# Reading the interface of a minibinder for a bleomycin resistance protein

The starting design is a 69-residue minibinder that lays two helices against a bleomycin resistance protein from Nitrobacteraceae. All structures and binding effects here are computed, and none is measured.

Target: MTDVTFEPAIPVLRIYDIAKAKEFYVDFLGFAIDWEHRYGPDFPLYMQVSRGGVKLHLSEHYGDGTPGSVVYIRGSNIAAFAKELNDKQARFARPSPTDTAPKITDPFGNVLRFDDATNTH

Starting design: MSEEEIRQAVLRFLKRRVEYAEEKHIEAFELKQENSDDDVISEYAEELQESYLRQIKALDFLIVALEQQ

Predicted starting complex, target first:
Amino acid sequence: MTDVTFEPAIPVLRIYDIAKAKEFYVDFLGFAIDWEHRYGPDFPLYMQVSRGGVKLHLSEHYGDGTPGSVVYIRGSNIAAFAKELNDKQARFARPSPTDTAPKITDPFGNVLRFDDATNTH
Amino acid sequence: MSEEEIRQAVLRFLKRRVEYAEEKHIEAFELKQENSDDDVISEYAEELQESYLRQIKALDFLIVALEQQ
């Protein structure tokens, strides 16, 4: 009998402007687009983006993800990530370059709460 | 109109309404980004974002519920 195994959960976030989603997740946060999917040319887009072991699904589908969801992302060297964002064009609100737990809101109200694994819970 | 035709008309209305709220939410987000150094405008923009986000949540729920009938 084979035990059930799962891979890490992937948060699904509601979006409704593909160009602005790509500007935020790819251009600002430095995620890569792994794949995009539509059932047809007028259908909602569903896509996977990833960086550093974190995967997110971004969905135009009604009812996929609650608009304004919160995702908690632990990692290492988070201050370096905050500095990277702080050095970029200031179109989006940028964290302090030394922030070890930046809270970053996307154009759709979804919140990414990063946290250095060395911080105490 | 048949029940299915009425259902589709209501769905079209709800989808147009949510699209409007989505556009307004993004506009409010951008208003805040563009005015981060003005506390009055930033606070107003944040209130608009919260209002439209609540509308989007409710409309998404209604669309899904109606599509499942």
């Amino acid at each position: 009998m084979t035990d059930v195994t799962f891979e890490p959960a992937i948060p699904v976030l509601r979006i409704y402007d593909i160009a602005k989603a790509k500007e935020f997740y790819v251009d600002f946060l430095g995620f890569a687009i792994d794949w995009e999917h539509r059932y047809g040319p007028d259908f909602p887009l569903y896509m996977q983006v990833s960086r550093g072991g974190v995967k997110l699904h971004l969905s135009e589908h009604y009812g996929d993800g609650t608009p304004g969801s919160v995702v908690y992302i632990r990692g290492s060297n988070i201050a370096a990530f905050a500095k990277e964002l702080n050095d970029k064009q200031a179109r989006f609100a940028r964290p302090s370059p030394t922030d070890t737990a930046p809270k970053i809101t996307d154009p759709f109200g979804n919140v990414l709460r990063f946290d250095d694994a060395t911080n105490t819970h | 109109m048949s029940e299915e035709e009425i259902r589709q008309a209501v769905l079209r209305f709800l989808k147009r309404r949510v699209e409007y709220a989505e556009e307004k939410h993004i506009e409010a987000f951008e208003l805040k980004q563009e005015n981060s150094d003005d506390d009055v405008i930033s606070e107003y923009a944040e209130e608009l974002q919260e209002s439209y986000l609540r509308q989007i949540k409710a409309l998404d729920f209604l669309i899904v519920a109606l599509e499942q009938q």

The first helix runs from the target's Tyr62, past Arg14 and Tyr16, to its loops around Pro107 and Phe92. The second returns along target Gly68, Pro67 and Thr66 to Tyr62. Each variant is compared with the parent sequence, the best design so far.

## Met25, Trp60 and Trp63

Methionine goes in place of His25, which hydrogen-bonds to target Tyr16 and Pro107, and tryptophan in place of Asp60 and Ile63, both against target Tyr62. Asp60 also forms a salt bridge with target Arg14. This variant is predicted to be a far weaker binder. The hydrogen bonds and bridge disappear, and leaving Arg14 without that acidic partner may be costly.

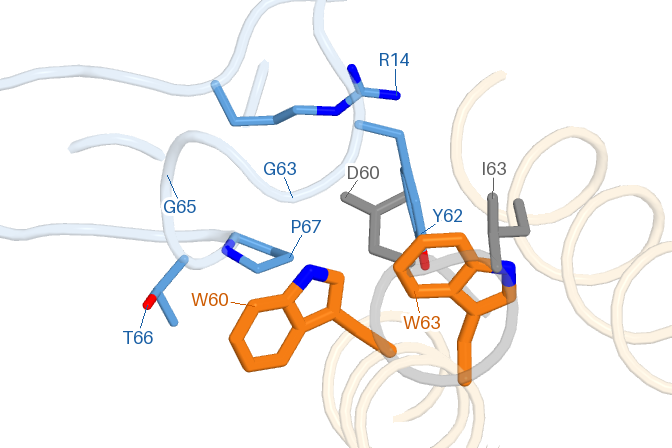
Trp60 and Trp63 near target Arg14 and Tyr62, with old side chains gray, new ones orange and target residues blue. Dashes in these pictures mark polar contacts in a single prediction; the discussion ignores those that don't recur across predictions.

## Ile15, Arg53 and Ile64

Isoleucine stands in place of Lys15 and Val64, both touching target Tyr62, and arginine in place of Leu53, which covers target Pro67 and Gly68. The prediction flags a possible large affinity loss. Ile64 keeps its contact, but Ile15 hardly reaches the ring and Arg53 misses Gly68, suggesting poorer coverage of both sites.

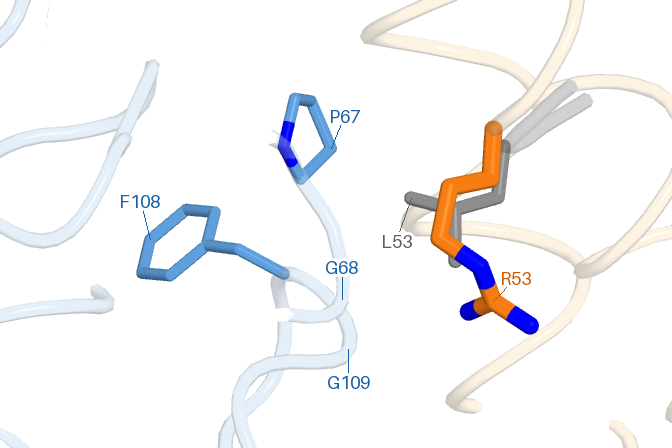
Arg53 near target Pro67 and Gly68.

## Arg15, Val53 and Glu60

Here arginine is in place of Lys15 (against target Tyr62), valine in place of Leu53 (over target Pro67 and Gly68), and glutamate in place of Asp60 (paired with target Arg14). The computed effect on binding is strongly detrimental. No reliable bound arrangement emerges, so contacts cannot explain it, but conserving charge appears insufficient.

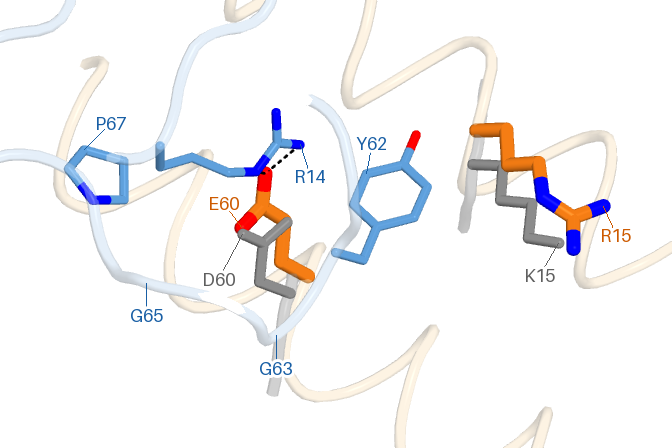
Glu60 and Arg15 with target Arg14 and Tyr62.

## Trp15 and Met56

Tryptophan goes in place of Lys15, beside target Tyr62, and methionine in place of Ile56, which spans target Tyr16 and Pro67. Modelling estimates that binding is greatly diminished. Trp15 retains its contact, but Met56 loses Pro67, and binder His25 and Ile26 lose contacts with Tyr16. Branched isoleucine may help seat both helices.

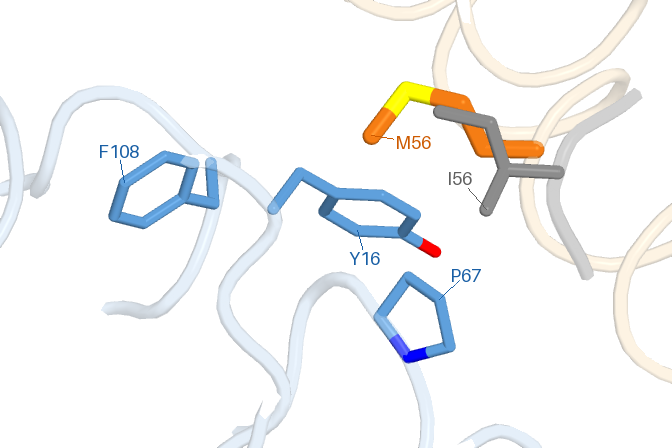
Met56 among target Tyr16, Pro67 and Phe108.

## Arg15, Asn53 and Val63

Around target Tyr62, arginine is in place of Lys15 and valine in place of Ile63. Asparagine is in place of Leu53, over target Pro67 and Gly68. The variant is expected to bind less tightly. Both Tyr62 contacts survive, but Asn53 misses Gly68, and binder Gln33 loses its hydrogen bond to target Ala93. A polar amide may cover the proline loop less well than leucine.

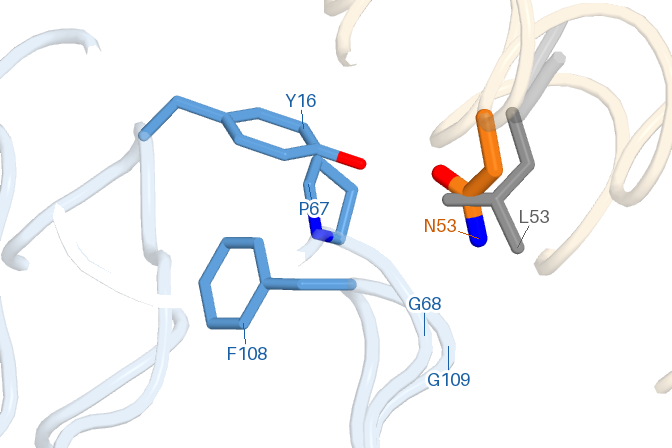
Asn53 near target Pro67 and Gly68.

## Trp56 and Thr57

Tryptophan stands in place of Ile56, which meets target Tyr16 and Pro67, and threonine in place of Lys57, which lies along target Thr66 and Pro67. The result is a much weaker predicted binder, with no dependable pose. The bulky indole might crowd the interface, but no contacts are available to confirm this.

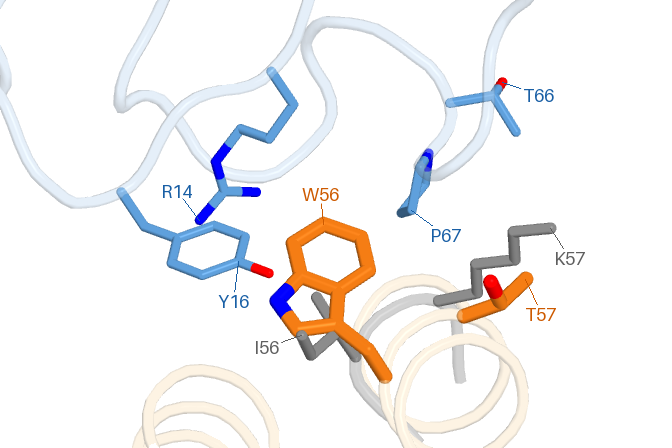
Trp56 and Thr57 with target Tyr16, Thr66 and Pro67.

## Gln22 and Tyr29

Glutamine goes in place of Glu22, which pairs with target Arg14 and touches Tyr16, and tyrosine in place of Phe29, which rests on target Phe92, Asp106 and Pro107. The prediction points to a possible affinity gain, and both changes enter the parent sequence.

Tyr29 keeps the ring's contacts and adds a hydrogen bond to the backbone of target Thr105. Gln22 still touches Tyr16 but gives up the salt bridge, and binder His25 loses its bond to Pro107. The added hydroxyl plausibly outweighs these losses, although neither change is tested alone.

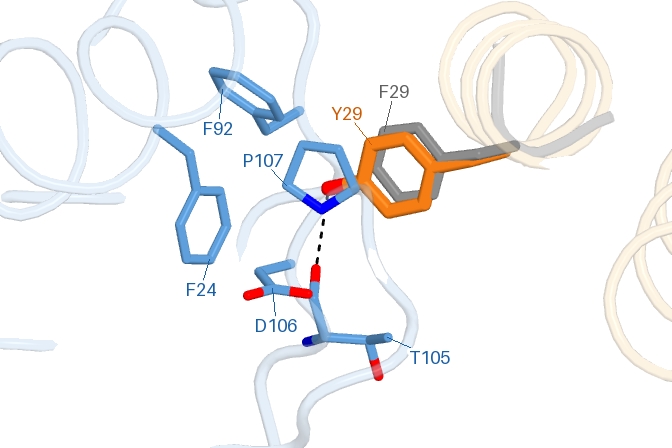
Tyr29 among target Phe92, Thr105, Asp106 and Pro107.

## His33, Pro60 and Leu64

Histidine is in place of Gln33 (hydrogen-bonded to target Ala93), proline in place of Asp60 (paired with target Arg14), and leucine in place of Val64 (against target Tyr62). The modelled effect is severely detrimental. Both polar links vanish, along with much of the packing around Tyr62. Proline lacks a backbone NH and may distort the second helix.

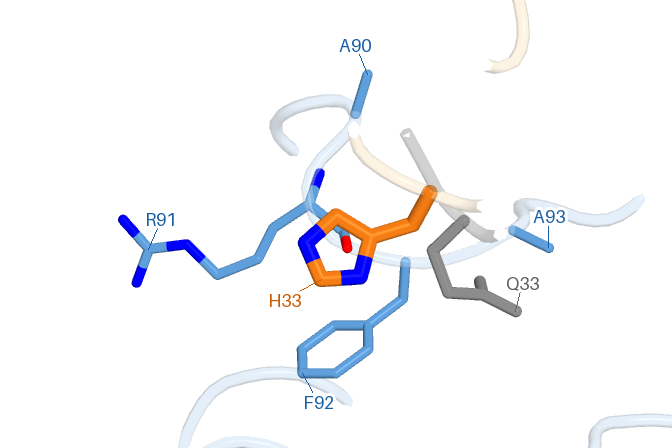
His33 near target Phe92 and Ala93.

## Leu18, Val22 and Asn60

This variant has leucine in place of Val18, valine in place of Gln22 and asparagine in place of Asp60, whose target partners include Tyr62, Tyr16 and Arg14, respectively. Binding is estimated to fall sharply. Leu18 and Val22 keep their partners, but binder His25 and Ile26 lose contacts with Tyr16. Asn60 hydrogen-bonds to Arg14 and the Tyr62 backbone, perhaps a poor substitute for a charge pair.

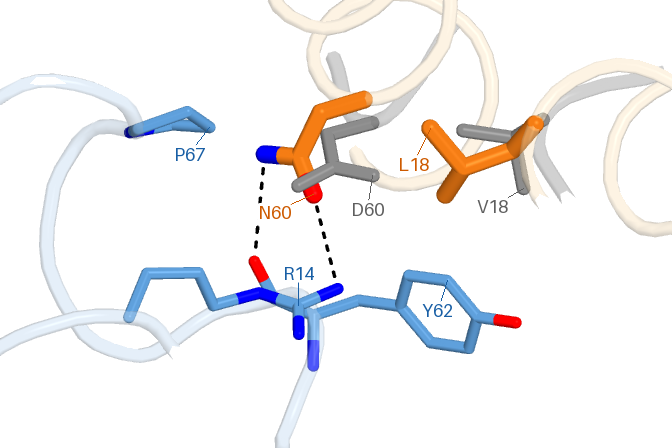
Asn60 and Leu18 near target Arg14, Tyr62 and Pro67.

## Lys22 and Met63

Lysine goes in place of Gln22, against target Tyr16, and methionine in place of Ile63, against target Tyr62. The variant is predicted to bind far less tightly. Both contacts persist, but Lys22 brings positive charge close to target Arg14, probably causing repulsion. Binder Lys15 and Val18 leave Tyr62, although binder Glu67 gains a hydrogen bond to it.

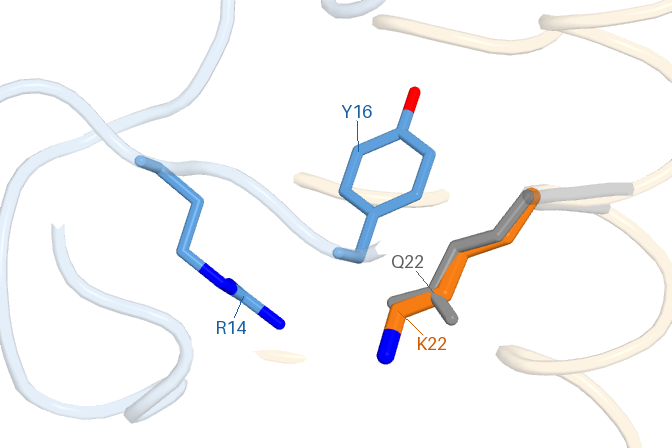
Lys22 beside target Arg14 and Tyr16.

## Phe25, Arg57 and Ala68

Phenylalanine stands in place of His25, which hydrogen-bonds to target Tyr16 and touches Phe108. Arginine is in place of Lys57, against target Pro67, and alanine in place of Gln68, which has no lasting contact. This is a stronger predicted binder, and all three changes carry forward.

Phe25 gives up the hydrogen bond and lies across target Pro107, Phe108 and Gly109. Arg57 reaches target Thr66 and hydrogen-bonds to the backbone of Pro67 and Gly68. Broader nonpolar packing and arginine's hydrogen-bond donors could both contribute, and their shares cannot be separated.

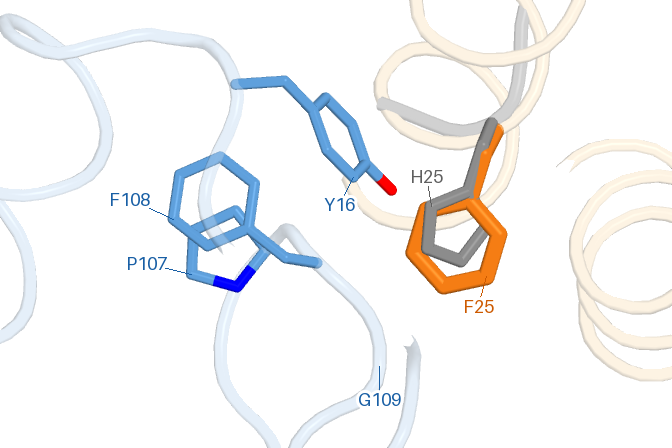
Phe25 with target Tyr16, Pro107, Phe108 and Gly109.

## Asp30 and Gln36

Aspartate goes in place of Glu30, paired with target Lys20, and glutamine in place of Ser36, a loop residue grazing target Ala93. The prediction suggests affinity may be unchanged, so the parent sequence stays. Asp30 pairs with target Arg91 instead, possibly an even trade, while Gln36 settles against Ala93.

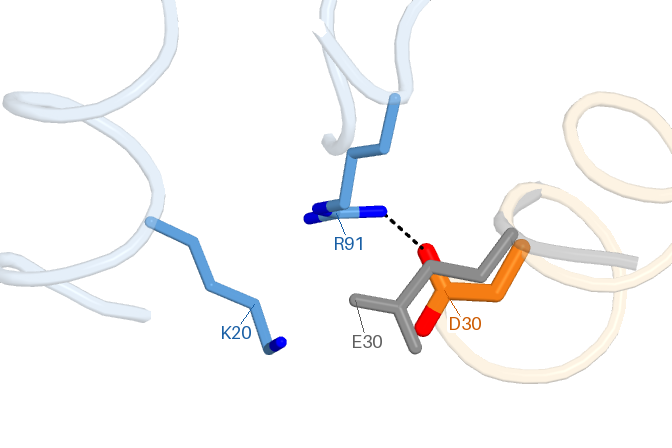
Asp30 with target Lys20 and Arg91.

## Lys3 and Gln36

Lysine is in place of Glu3, off the interface, and glutamine in place of Ser36, which skims target Ala93. The computed effect is neutral. Lys3 finds no partner, and the fuller contact of Gln36 with Ala93 seems too peripheral to matter.

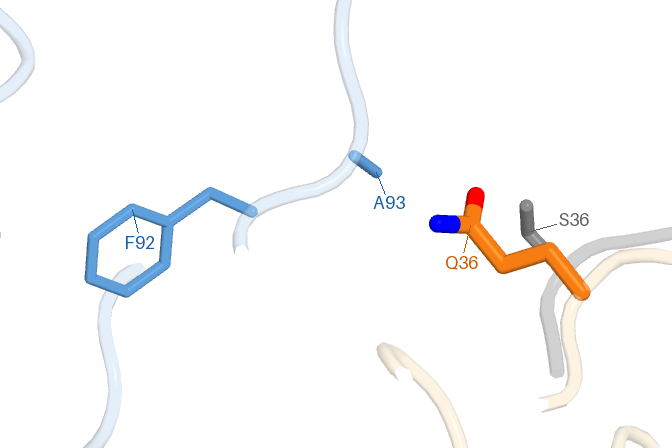
Gln36 near target Phe92 and Ala93.

## Tyr13, Lys19 and Leu69

Tyrosine stands in place of Phe13, lysine in place of Glu19 and leucine in place of Gln69, none of which steadily touches the target. Modelling estimates essentially unchanged binding. The new side chains also stay clear, which probably explains the tolerance despite some contact shifts elsewhere.

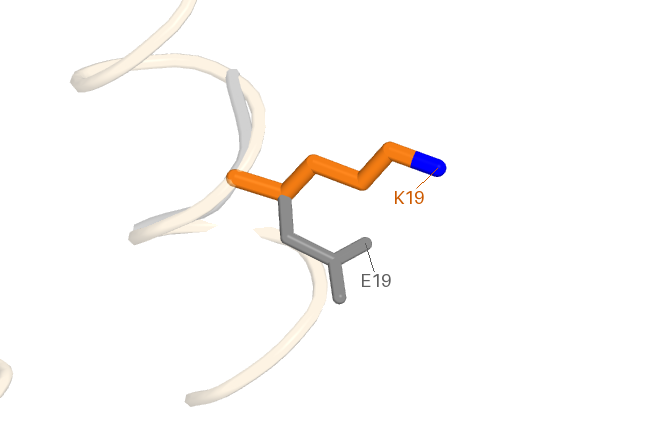
Lys19, with no target residue near enough to draw.

## Glu6, Gln36 and Tyr40

Away from the interface, glutamate goes in place of Ile6 and tyrosine in place of Val40. Glutamine is again in place of Ser36, near target Ala93. The variant is expected to bind about as tightly as the parent sequence. Of the three, only Gln36 meets the target, at Ala93, again without apparent benefit.

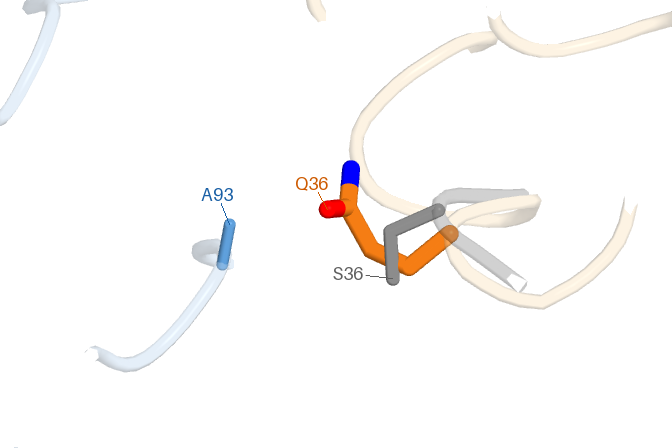
Gln36 beside target Ala93.

## Asp30, Glu37 and Glu54

Aspartate is in place of Glu30, the partner of target Lys20, and glutamate in place of Asp37 and Arg54, which lack steady contacts. This is predicted to be an equally effective binder. Asp30 bridges to both target Lys20 and Arg91, suggesting that an extra charge pair here adds little.

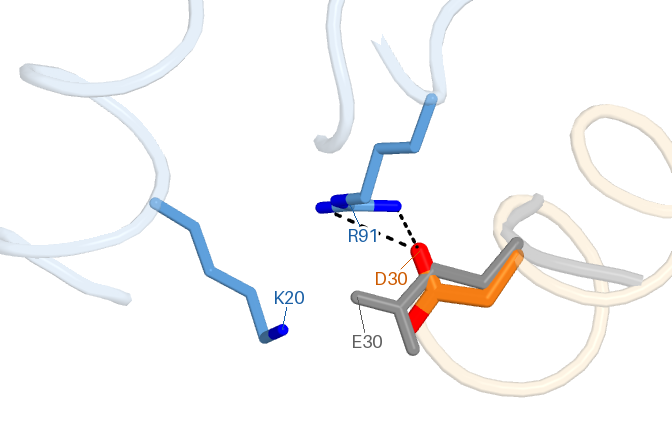
Asp30 near target Lys20 and Arg91.

## Asp30, Asp33 and Ile53

Aspartate goes in place of Glu30, paired with target Lys20, and of Gln33, which touches target Phe92 and hydrogen-bonds to Ala93. Isoleucine is in place of Leu53, over target Pro67 and Gly68. The prediction flags a possible affinity loss. Ile53 keeps both contacts, but Asp30 disengages, Asp33 merely rests on Ala93, and binder Arg57 loses its bond to Gly68. Since Asp30 is tolerated in other variants, the lost backbone bonds are likelier causes.

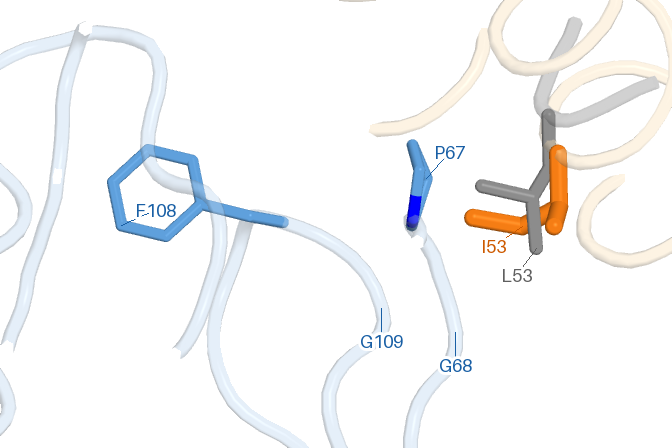
Ile53 near target Pro67 and Gly68.

## Ser43, Glu54 and Val66

Serine stands in place of Glu43, glutamate in place of Arg54 and valine in place of Leu66, all second-helix positions without lasting target contacts. The modelled effect is neutral. They remain uninvolved, and a new bridge from binder Glu30 to target Arg91 brings no evident advantage.

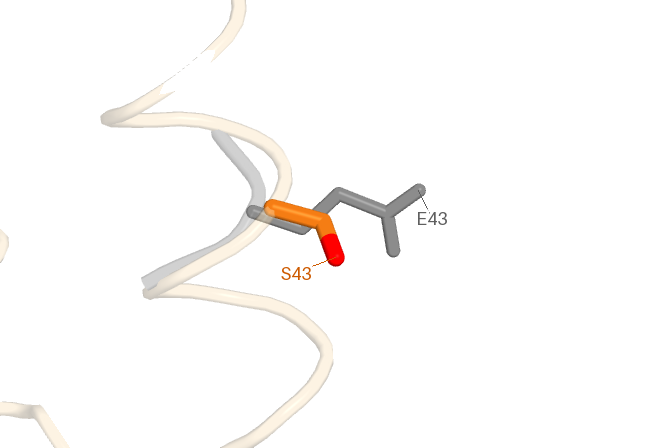
Ser43, with no target residue within drawing range.

## Asn25 and Leu63

Asparagine goes in place of Phe25, which covers target Pro107 through Gly109, and leucine in place of Ile63, against target Tyr62. Binding is estimated to be greatly diminished. Leu63 keeps its contact, while Asn25 trades the ring's packing for a hydrogen bond to target Tyr16, probably a poor exchange. Binder Val18 also leaves Tyr62, and binder Arg57 loses its bond to target Gly68.

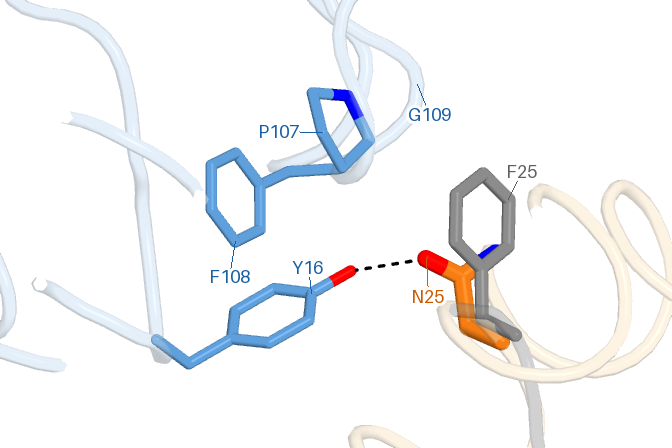
Asn25 with target Tyr16, Pro107, Phe108 and Gly109.

## What this target wants

The best predicted design carries Gln22, Phe25, Tyr29, Arg57 and Ala68. It is expected to bind better than the starting design, and its interface is modelled with confidence.

Final design: MSEEEIRQAVLRFLKRRVEYAQEKFIEAYELKQENSDDDVISEYAEELQESYLRQIRALDFLIVALEAQ

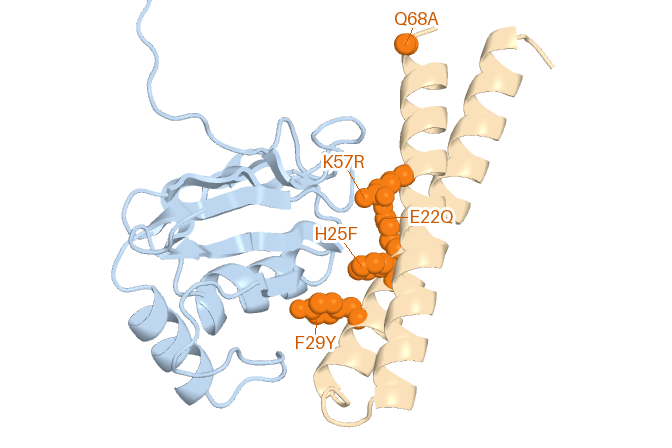
The final complex, with the target pale blue, the binder pale orange and side chains that differ from the start as orange spheres.

On the binder's first helix, the predictions favor phenylalanine at 25 against target Pro107 through Gly109, tyrosine at 29 bonding to the target's Thr105 backbone, and glutamine at 33 bonding to its Ala93 backbone. Neutral glutamine suits position 22, beside target Tyr16.

On the second helix, they favor Leu53 and Ile56 around target Pro67, Arg57 bonding to that loop's backbone, and Asp60 paired with target Arg14. Binder Lys15, Val18, Ile63 and Val64 are best retained around target Tyr62. Because changes come in groups, each preference is an inference.

Changes off the interface, glutamine at 36 and rearranged salt bridges at 30 offer little predicted benefit. The predictions argue against positive charge at 22, a small polar residue at 25, bulky or unbranched replacements at 56, and giving up aspartate at 60.